The target was a bacterial acyl carrier protein: MSVEEEVKEAIVQTLSVKPEEVKVEEKLSDSLGVDSTEMVDLTVALEKKFGVKIDAKEITKSSSPQEIVTLIESKKAAS

The starting antibody Fv, numbered sequentially along each chain (H: heavy, L: light, target residues unprefixed), was: VH: QVQLVQSGAEVKKPGSSVKVSCKASGGSIINMMISWVRQAPGQGLEYLGYIRVFIDLIRYNQKFKGRVTITADKSTSTAYMELSSLRSEDTAVYYCARIRGGFRKSDDDDYWGQGTMVTVSS VL: DVVMTQSPLSLPVTLGQPASISCRSSQSLVDSDGDNDLYWFQQRPGQSPRRLIYKASNRASGVPDRFSGSGSGTDFTLKISRVEAEDVGVYYCMQSINYQFTFGQGTKLEIK

Computed backbone of the complex, before any changes:
Amino acid sequence: MSVEEEVKEAIVQTLSVKPEEVKVEEKLSDSLGVDSTEMVDLTVALEKKFGVKIDAKEITKSSSPQEIVTLIESKKAAS
Amino acid sequence: QVQLVQSGAEVKKPGSSVKVSCKASGGSIINMMISWVRQAPGQGLEYLGYIRVFIDLIRYNQKFKGRVTITADKSTSTAYMELSSLRSEDTAVYYCARIRGGFRKSDDDDYWGQGTMVTVSS
Amino acid sequence: DVVMTQSPLSLPVTLGQPASISCRSSQSLVDSDGDNDLYWFQQRPGQSPRRLIYKASNRASGVPDRFSGSGSGTDFTLKISRVEAEDVGVYYCMQSINYQFTFGQGTKLEIK
């Protein structure tokens, strides 16, 4: 499973949204209306799923799924 | 359409515990955030906490920390809320709900259980 | 804890007249993206709550345009431009900042 597929899955499962609602290039706040509480929970889910550390500034509700994929790929390459 | 079906009304004595169940019908709770909210007779809404079922992430309202336990059983699609050390002021209708944060351009509505009346009396 | 304070707690209104409900938070609800993490709910008699407004000013799906939300930071307002009989109920503001959810006390809207 690609990093993109796994990030999408984490978003769907953590935020309780439909797969078709996840717009890879759109901000999570624009496409899904994510609030700050949900971003904290999504960050926890991503850290657990990928075994990486994500600082609070590194992803926000203004992040797109594509930007999250890029961040995760960068962190996995460094390990 | 997912429906949240809660366990039946309960009458409890002070100092005891109550465990309210919330079962998803017509779907699974595994990809849901299940919130617990209560409303005492003639009073406003009070938030207890939530669980994000898939990742087993639980957050409690600080007011209830230490008395509320929220869990889920993925195999039965059922969430639970347990309130211990009951007092008369815990008499309320307890709701489970799937509330979509940041709802925008979604065809999904919030789902609320029917409520469970818990009466605490001596 | 973030404390949410509503006023008035009781709001009798004549049919067809405007209504305004205030909500004040004990701390700023502005997140890092500049959005206000504030919601308004309506609870009609004998019904479960219904979300009206998200992010302070956005109407939820199916909510009539006579409902509008405004405000920023710590001070927020829900307005009903012309009250209809179906608007009777209790209105709650709720904040969701810092992964804690806190309701205001509620405002009971009645037709006088």
């Amino acid at each position: 499973m690609s990093v993109e597929e796994e990030v999408k899955e984490a978003i769907v499962q953590t935020l309780s949204v439909k797969p078709e609602e996840v717009k890879v290039e759109e901000k999570l706040s624009d496409s899904l209306g994510v609030d700050s509480t949900e971003m904290v929970d999504l960050t926890v889910a991503l850290e657990k799923k990928f075994g990486v550390k994500i600082d609070a500034k590194e992803i926000t509700k203004s992040s797109s799924p594509q930007e999250i994929v890029t961040l995760i790929e960068s962190k996995k390459a460094a390990s | 359409q997912v429906q949240l079906v809660q366990s039946g009304a309960e009458v409890k004595k002070p100092g005891s515990s109550v465990k309210v169940s919330c079962k998803a019908s017509g779907g699974s709770i595994i990809n849901m955030m299940i919130s617990w909210v209560r409303q005492a007779p003639g009073q406003g809404l009070e938030y207890l906490g939530y669980i994000r079922v898939f990742i087993d992430l639980i957050r409690y309202n600080q007011k209830f920390k230490g008395r509320v336990t929220i869990t889920a059983d993925k195999s039965t699609s059922t969430a639970y809320m347990e309130l211990s050390s009951l007092r008369s002021e815990d008499t309320a209708v307890y709701y489970c709900a799937r509330i979509r944060g940041g709802f925008r351009k979604s065809d999904d509505d919030d789902y609320w259980g029917q409520g469970t009346m818990v009466t605490v009396s001596s | 804890d973030v404390v949410m304070t509503q006023s008035p707690l009781s709001l009798p209104v004549t049919l067809g007249q405007p209504a305004s409900i205030s909500c004040r938070s004990s701390q700023s609800l502005v997140d890092s993206d500049g959005d206000n993490d504030l919601y308004w709910f309506q609870q009609r008699p004998g019904q479960s709550p219904r979300r009206l407004i998200y992010k302070a000013s956005n109407r939820a799906s199916g909510v009539p345009d006579r409902f509008s939300g405004s405000g920023s930071g710590t001070d927020f307002t829900l307005k009903i431009s012309r009250v209809e009989a179906e608007d009777v109920g209790v209105y709650y503001c709720m904040q969701s900042i810092n992964y804690q959810f806190t309701f205001g006390q509620g405002t009971k809207l009645e037709i006088k």

Structures and outcomes alike came from comparing computed models, not from measurement.

The first trial swapped H:Arg52 to Tyr and H:Arg59 to Val, and was predicted to diminish binding sharply. Both CDR-H2 arginines had formed salt bridges with the target's helical Asp41, and H:Arg52 had also hydrogen-bonded to the Thr14 backbone. The variant could not be placed reliably, but removing positive charge beside Asp41 was a plausible cause. The starting design remained the template, the best so far and the basis for the next swap.

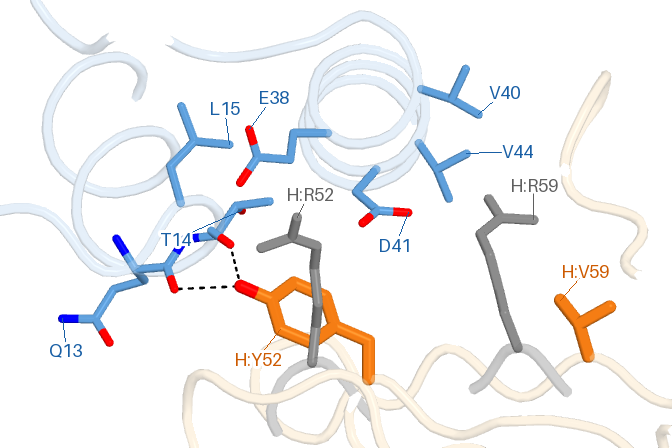
H:Arg52 to Tyr and H:Arg59 to Val near Thr14 and Asp41, with old side chains gray, new ones orange and target residues blue. In every panel, a dashed line is a polar contact in that particular model; the text follows the consensus of the predictions, so the two can differ.

Swapping H:Arg98 to Trp left predicted binding about the same. Neither side chain, at the base of CDR-H3, made lasting contact with the target, and the swap was not kept.

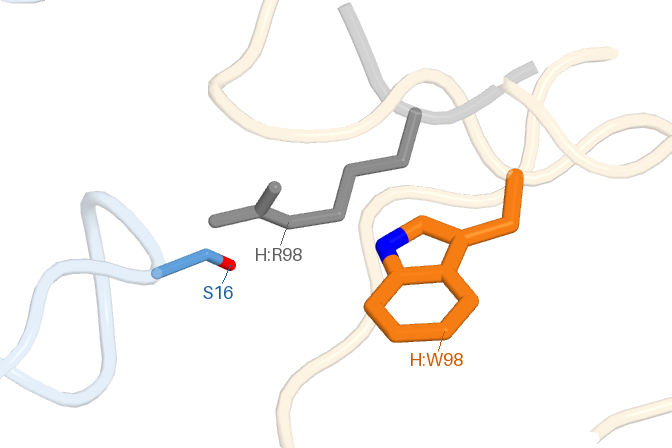
H:Arg98 to Trp, with the target's Ser16.

L:Tyr99 to Thr, in CDR-L3, was expected to enhance affinity greatly. Threonine lay against Thr37 and Val40, as tyrosine had, and added a backbone hydrogen bond to Thr37. Elsewhere, the backbones of H:Phe103 and Gly33 became hydrogen-bonded. The smaller residue may have let the loop settle better against the helix carrying Thr37. This variant became the template.

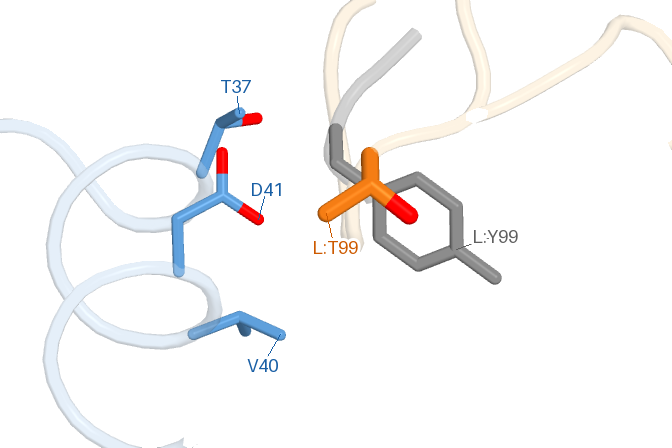
L:Tyr99 to Thr beside Thr37, Val40 and Asp41.

With H:Asn31 to Asp and H:Arg52 to Tyr, the design scored far below the template. H:Asp31 kept the backbone hydrogen bond to Ser16 but no longer packed against it. H:Tyr52 touched Thr14 without bonding to its backbone, and offered Asp41 a hydrogen bond in place of a salt bridge. Losing this arginine was again a likely cause, though neither swap was tested alone.

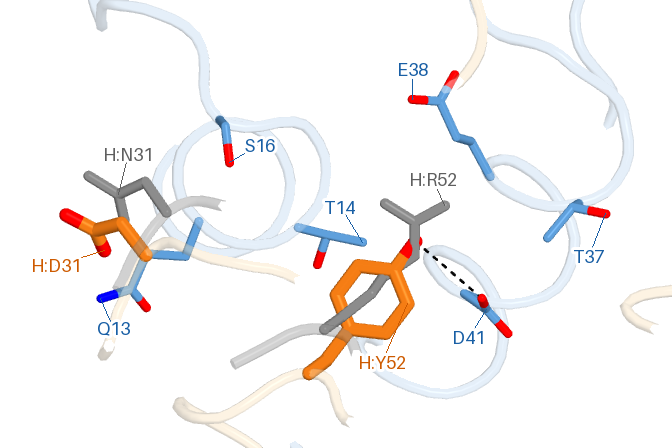
H:Arg52 to Tyr and H:Asn31 to Asp near Thr14, Ser16 and Asp41.

H:Leu57 to Tyr, in CDR-H2, was computed to be highly unfavorable. Leucine had rested on Asp41, and the ring reached Val40 and Val44 as well. However, Asp41 lost its salt bridge with H:Arg59 and its packing with H:Tyr50, suggesting that the added bulk displaced more valuable interactions.

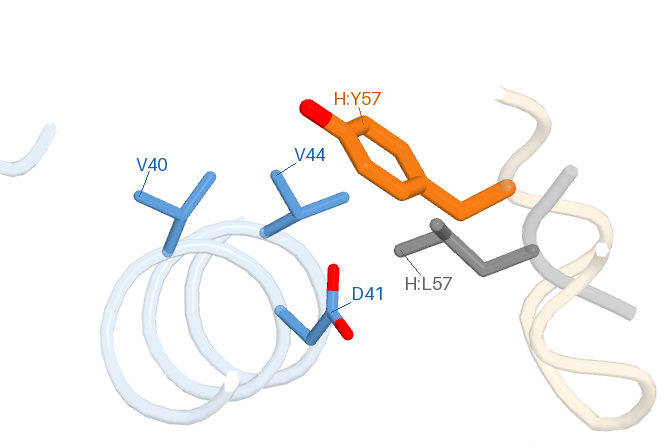
H:Leu57 to Tyr against Val40, Asp41 and Val44.

A variant combining H:Arg59 to Ile with L:Asp33 to Glu was expected to be a much weaker binder. Isoleucine gave up the Asp41 salt bridge and found no stable partner. In CDR-L1, glutamate still touched Lys61 and bonded to Ser62, trading a hydrogen bond with the Lys61 backbone for one with Thr60. The missing arginine seemed the likelier cause.

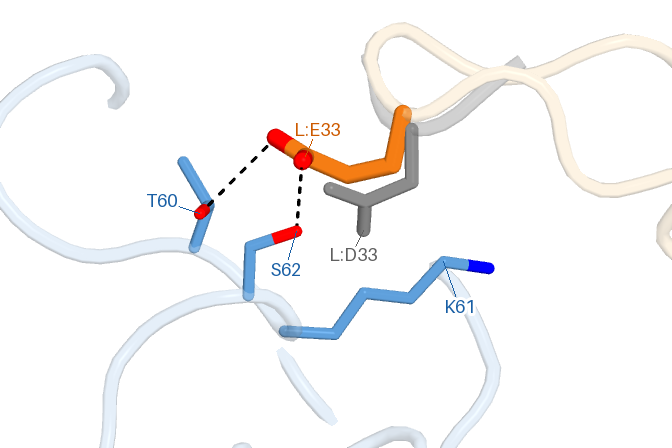
L:Asp33 to Glu beside Thr60, Lys61 and Ser62.

Pairing H:Arg104 to Tyr with L:Tyr39 to Trp was expected to reduce affinity. H:Tyr104 kept contact with Val17, but replaced the Glu38 salt bridge with a hydrogen bond and no longer bonded to the Leu32 backbone. L:Trp39, lacking tyrosine's hydroxyl, only grazed its former hydrogen-bond partner, the target's Asp35. CDR-L3 also lost its backbone bonds to Thr37.

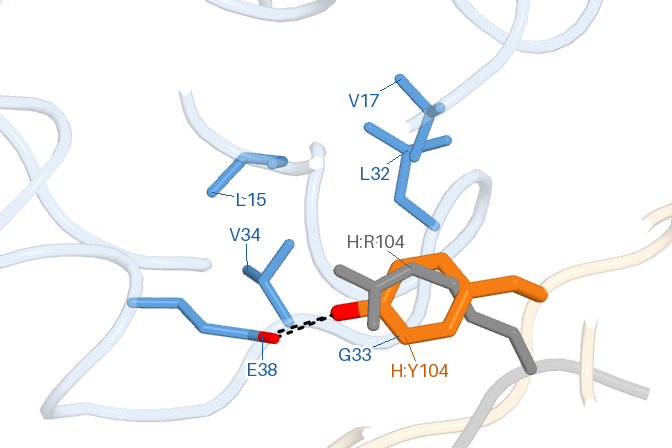
H:Arg104 to Tyr among Val17, Leu32 and Glu38.

L:Asp37 to Ser, in CDR-L1, was computed to be roughly neutral. Serine only brushed Ser36, to which aspartate had hydrogen-bonded, while H:Arg100 gained a bond to the Leu15 backbone. The Ser36 bond appeared dispensable or easily offset.

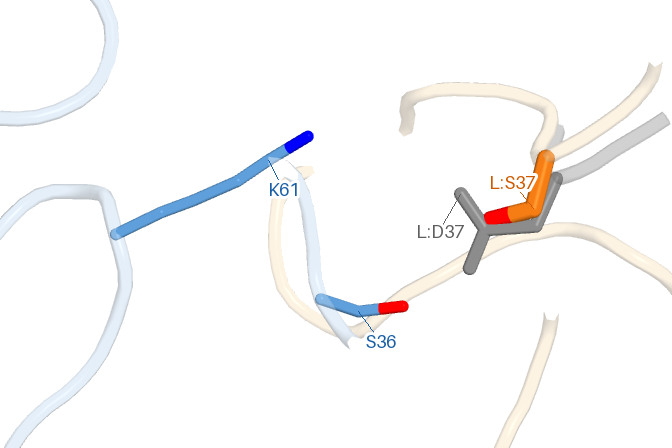
L:Asp37 to Ser near Ser36 and Lys61.

Two CDR-L3 swaps, L:Ser96 to Thr and L:Thr99 to Val, together scored far below the template. Both positions lost their backbone hydrogen bonds to Thr37. L:Thr96 merely skimmed Asp35, Ser36 and Thr37, while L:Val99 stayed on Thr37 but left Val40. The bonds from H:Phe103 to Gly33 and from L:Tyr39 to Asp35 also disappeared. An extra methyl at one position or a missing hydroxyl at the other may have shifted this closely fitted loop.

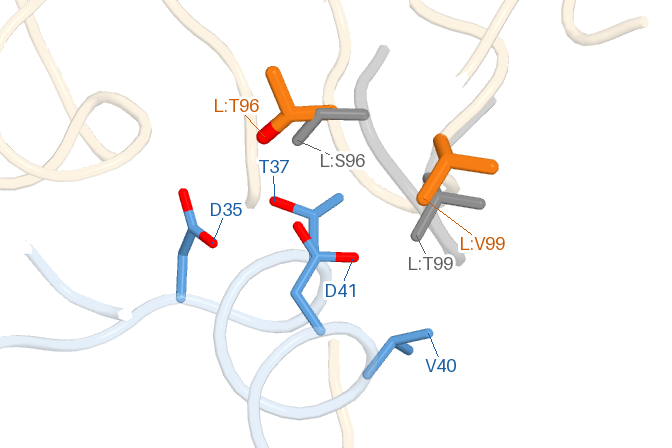
L:Ser96 to Thr and L:Thr99 to Val beside the target's Asp35, Thr37 and Val40.

In CDR-L2, L:Lys55 to Ser scored about level with the template. It removed a positive charge near Lys61, but serine made no consistent contact, and H:Arg104 lost its bond to the Leu32 backbone. Any relief from repulsion was apparently small or cancelled out.

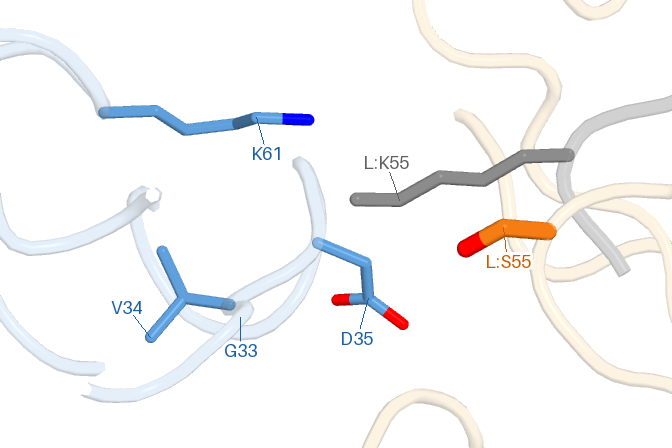
L:Lys55 to Ser with the target's Gly33, Val34, Asp35 and Lys61.

H:Ile55 to Tyr, in CDR-H2, was predicted to boost binding. Where isoleucine had leaned on Thr14, tyrosine spread over Ala45, Lys48 and Lys49, hydrogen-bonded to Gln13 and made a backbone hydrogen bond to Lys48. H:Leu57 also reached Lys48. A ring with a polar tip probably suited this site, since it can cover the hydrocarbon stems of lysines while bonding to an amide. The swap joined L:Thr99 in the template.

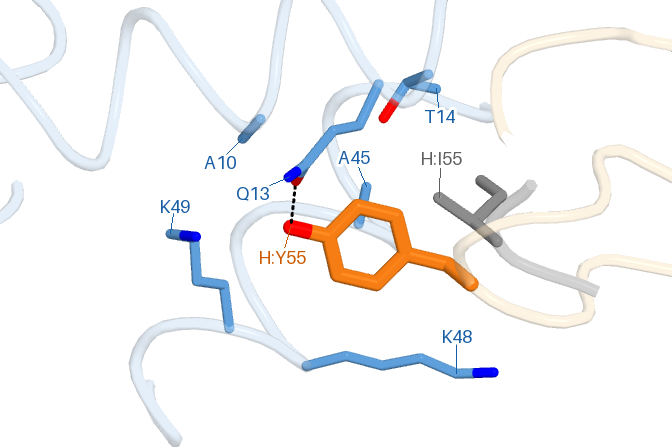
H:Ile55 to Tyr among Gln13, Thr14, Ala45, Lys48 and Lys49.

Swapping H:Tyr55 to Gln alongside L:Asp33 to Gln was computed to be unfavorable. H:Gln55 kept the Ala45 contact and the backbone bond to Lys48, but bonded to Thr14 instead of Gln13 and no longer covered the two lysines. L:Gln33 lay against Thr60 and Lys61 but, being neutral, could not retain aspartate's salt bridge to Lys61. Either loss could have mattered.

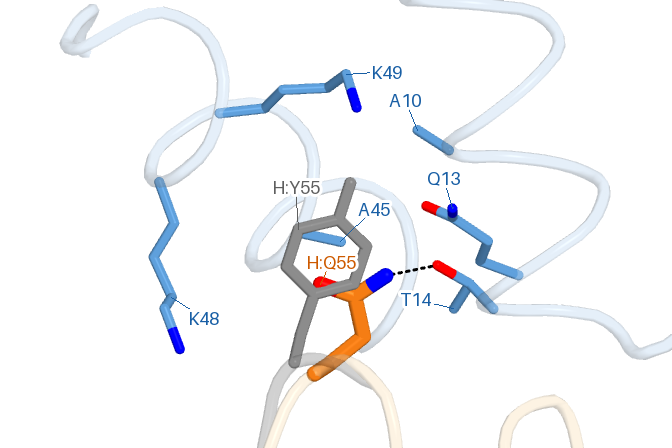
H:Tyr55 to Gln near Gln13, Thr14, Lys48 and Lys49.

In CDR-H3, H:Gly101 to Leu with H:Arg104 to Tyr was expected to leave affinity essentially unchanged. Glycine had hardly reached the target, whereas leucine pressed against Asp35, Thr37 and Glu38. Tyrosine again exchanged the Glu38 salt bridge for a hydrogen bond, and dropped arginine's bonds to the Leu15 and Leu32 backbones. The added packing may have balanced these polar losses, and neither swap was kept.

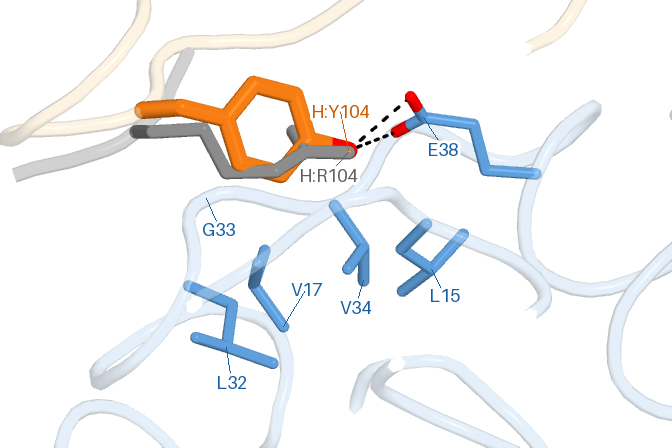
H:Arg104 to Tyr beside Leu15, Val17, Leu32 and Glu38.

H:Tyr50 to Asn and H:Phe54 to Leu, both in CDR-H2, were together predicted to diminish binding severely. The short asparagine lost tyrosine's hydrogen bond and packing with Asp41. Leucine still touched Gln13, as phenylalanine had, but the neighboring H:Tyr55 lost its Gln13 bond and its packing against both lysines. The result fitted the apparent importance of Asp41, although the two swaps were not separated.

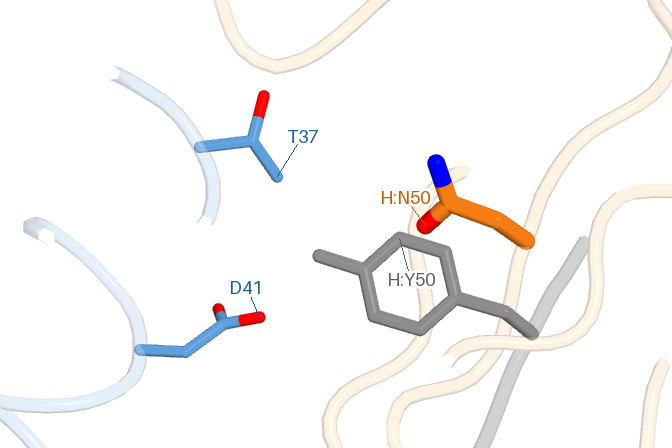
H:Tyr50 to Asn near Thr37 and Asp41.

Lengthening L:Asp37 to Glu made little difference to predicted binding. Glutamate kept the Ser36 hydrogen bond, added one to its backbone and formed a salt bridge with Lys61. It also brought its negative charge up against the target's Asp35, which may have cancelled those gains.

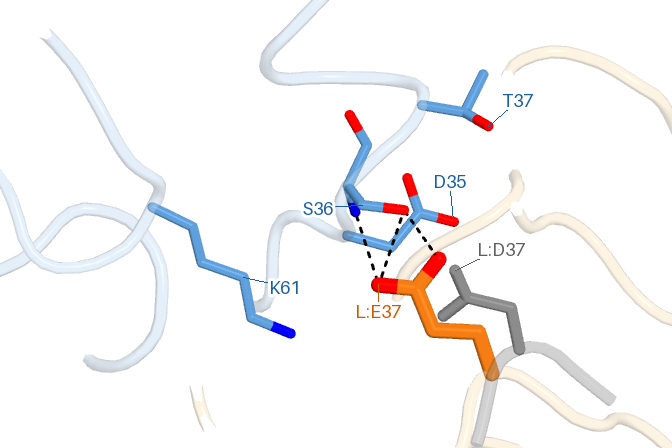
L:Asp37 to Glu among the target's Asp35, Ser36 and Lys61.

With H:Asn31 to Thr, in CDR-H1, the design was expected to be a far weaker binder. Threonine retained the backbone bond to Ser16 but lost asparagine's contact with Gln13. H:Tyr55 also lost its Gln13 bond and its packing against Lys48. Asparagine may have helped position Gln13, a role for which the shorter, branched threonine seemed poorly shaped.

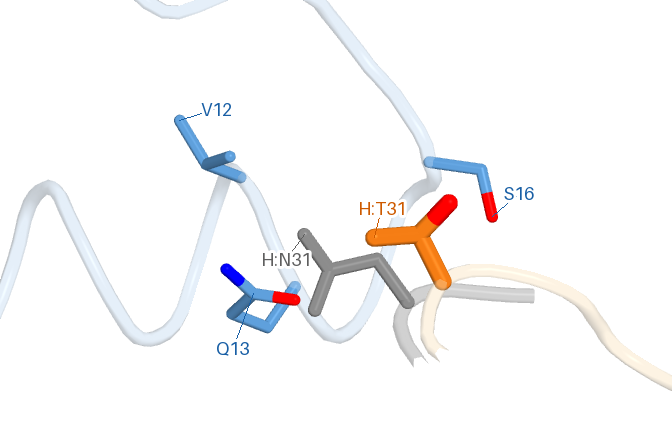
H:Asn31 to Thr near Val12, Gln13 and Ser16.

L:Asp37 to Thr scored on a par with the template. Like serine, threonine gave up the Ser36 hydrogen bond and scarcely met that residue. Three different replacements had now changed little, suggesting a tolerant position, and aspartate stayed.

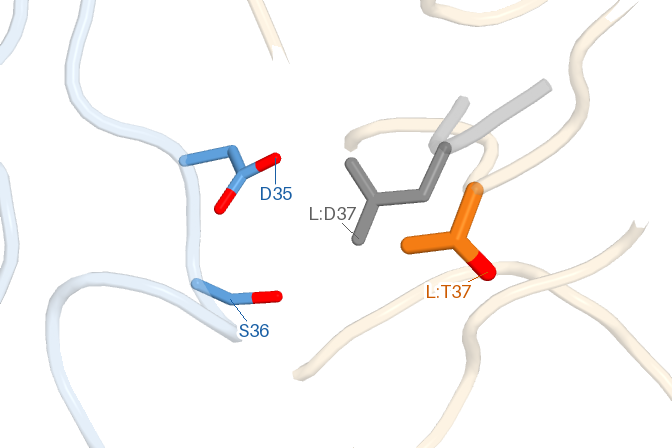
L:Asp37 to Thr beside the target's Asp35 and Ser36.

Combining H:Leu57 to Ile with H:Phe103 to Gln was expected to enhance affinity. Isoleucine stayed on Asp41 and Val44 and touched Ala45 instead of Lys48. Nearby, H:Asp56 gained a backbone hydrogen bond to Lys48, and H:Arg52 settled against Glu38. In CDR-H3, H:Gln103 lost the backbone bond to Gly33 and made only glancing contact. A better fit of CDR-H2 along the helix was plausible, but neither swap could be credited alone. Both entered the template.

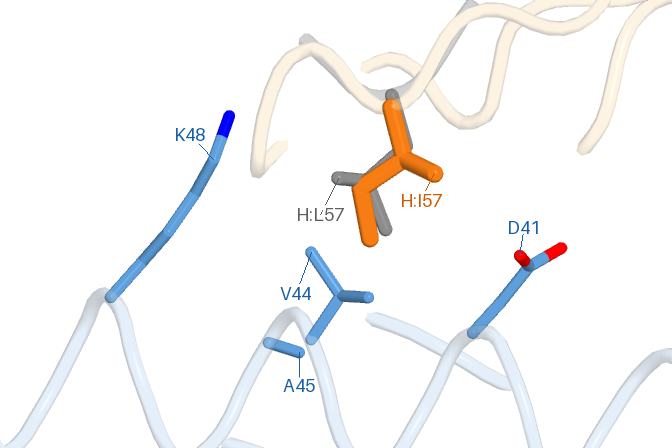
H:Leu57 to Ile with Asp41, Val44, Ala45 and Lys48.

The best design overall carried L:Tyr99 to Thr, H:Ile55 to Tyr, H:Leu57 to Ile and H:Phe103 to Gln. It scored far above the start, and its interface was modelled with confidence.

Its sequence was: VH: QVQLVQSGAEVKKPGSSVKVSCKASGGSIINMMISWVRQAPGQGLEYLGYIRVFYDIIRYNQKFKGRVTITADKSTSTAYMELSSLRSEDTAVYYCARIRGGQRKSDDDDYWGQGTMVTVSS VL: DVVMTQSPLSLPVTLGQPASISCRSSQSLVDSDGDNDLYWFQQRPGQSPRRLIYKASNRASGVPDRFSGSGSGTDFTLKISRVEAEDVGVYYCMQSINTQFTFGQGTKLEIK

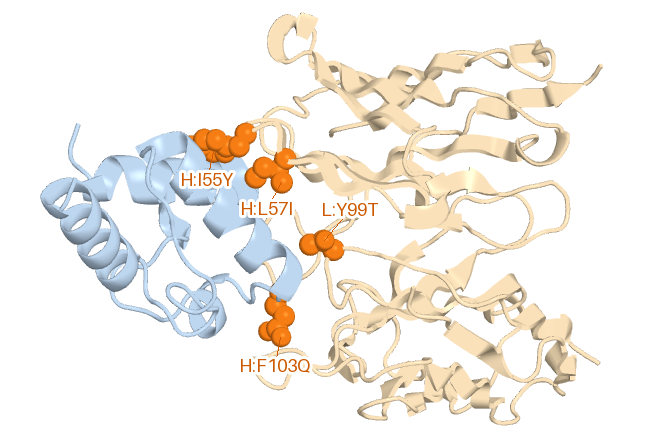
The whole final complex, with the target pale blue, the binder pale orange and the side chains that differ from the start as orange spheres.

Overall, the predictions favored a binder that surrounded Asp41 with positive charge from H:Arg52 and H:Arg59 and a hydrogen-bonding ring from H:Tyr50. Every variant replacing one of these scored far lower, though each also carried a second swap. Along the same helix, they favored a small, hydroxyl-bearing L:Thr99 against Thr37 and Val40, with L:Ser96 beside it, and an aliphatic residue such as H:Ile57 over Val44. H:Tyr55 spanned the gap from Gln13 to Lys48 and Lys49, and H:Asn31 was best retained next to Gln13.

At the edges, the preferred design kept H:Arg104 paired with Glu38 and the CDR-L1 aspartates around Lys61, while H:Arg98, L:Asp37 and L:Lys55 tolerated the swaps tried without benefit. The predictions argued against removing charge beside Asp41, placing a bulky tyrosine at H:57 or L:99, and adding contacts at the expense of the polar network around Asp41.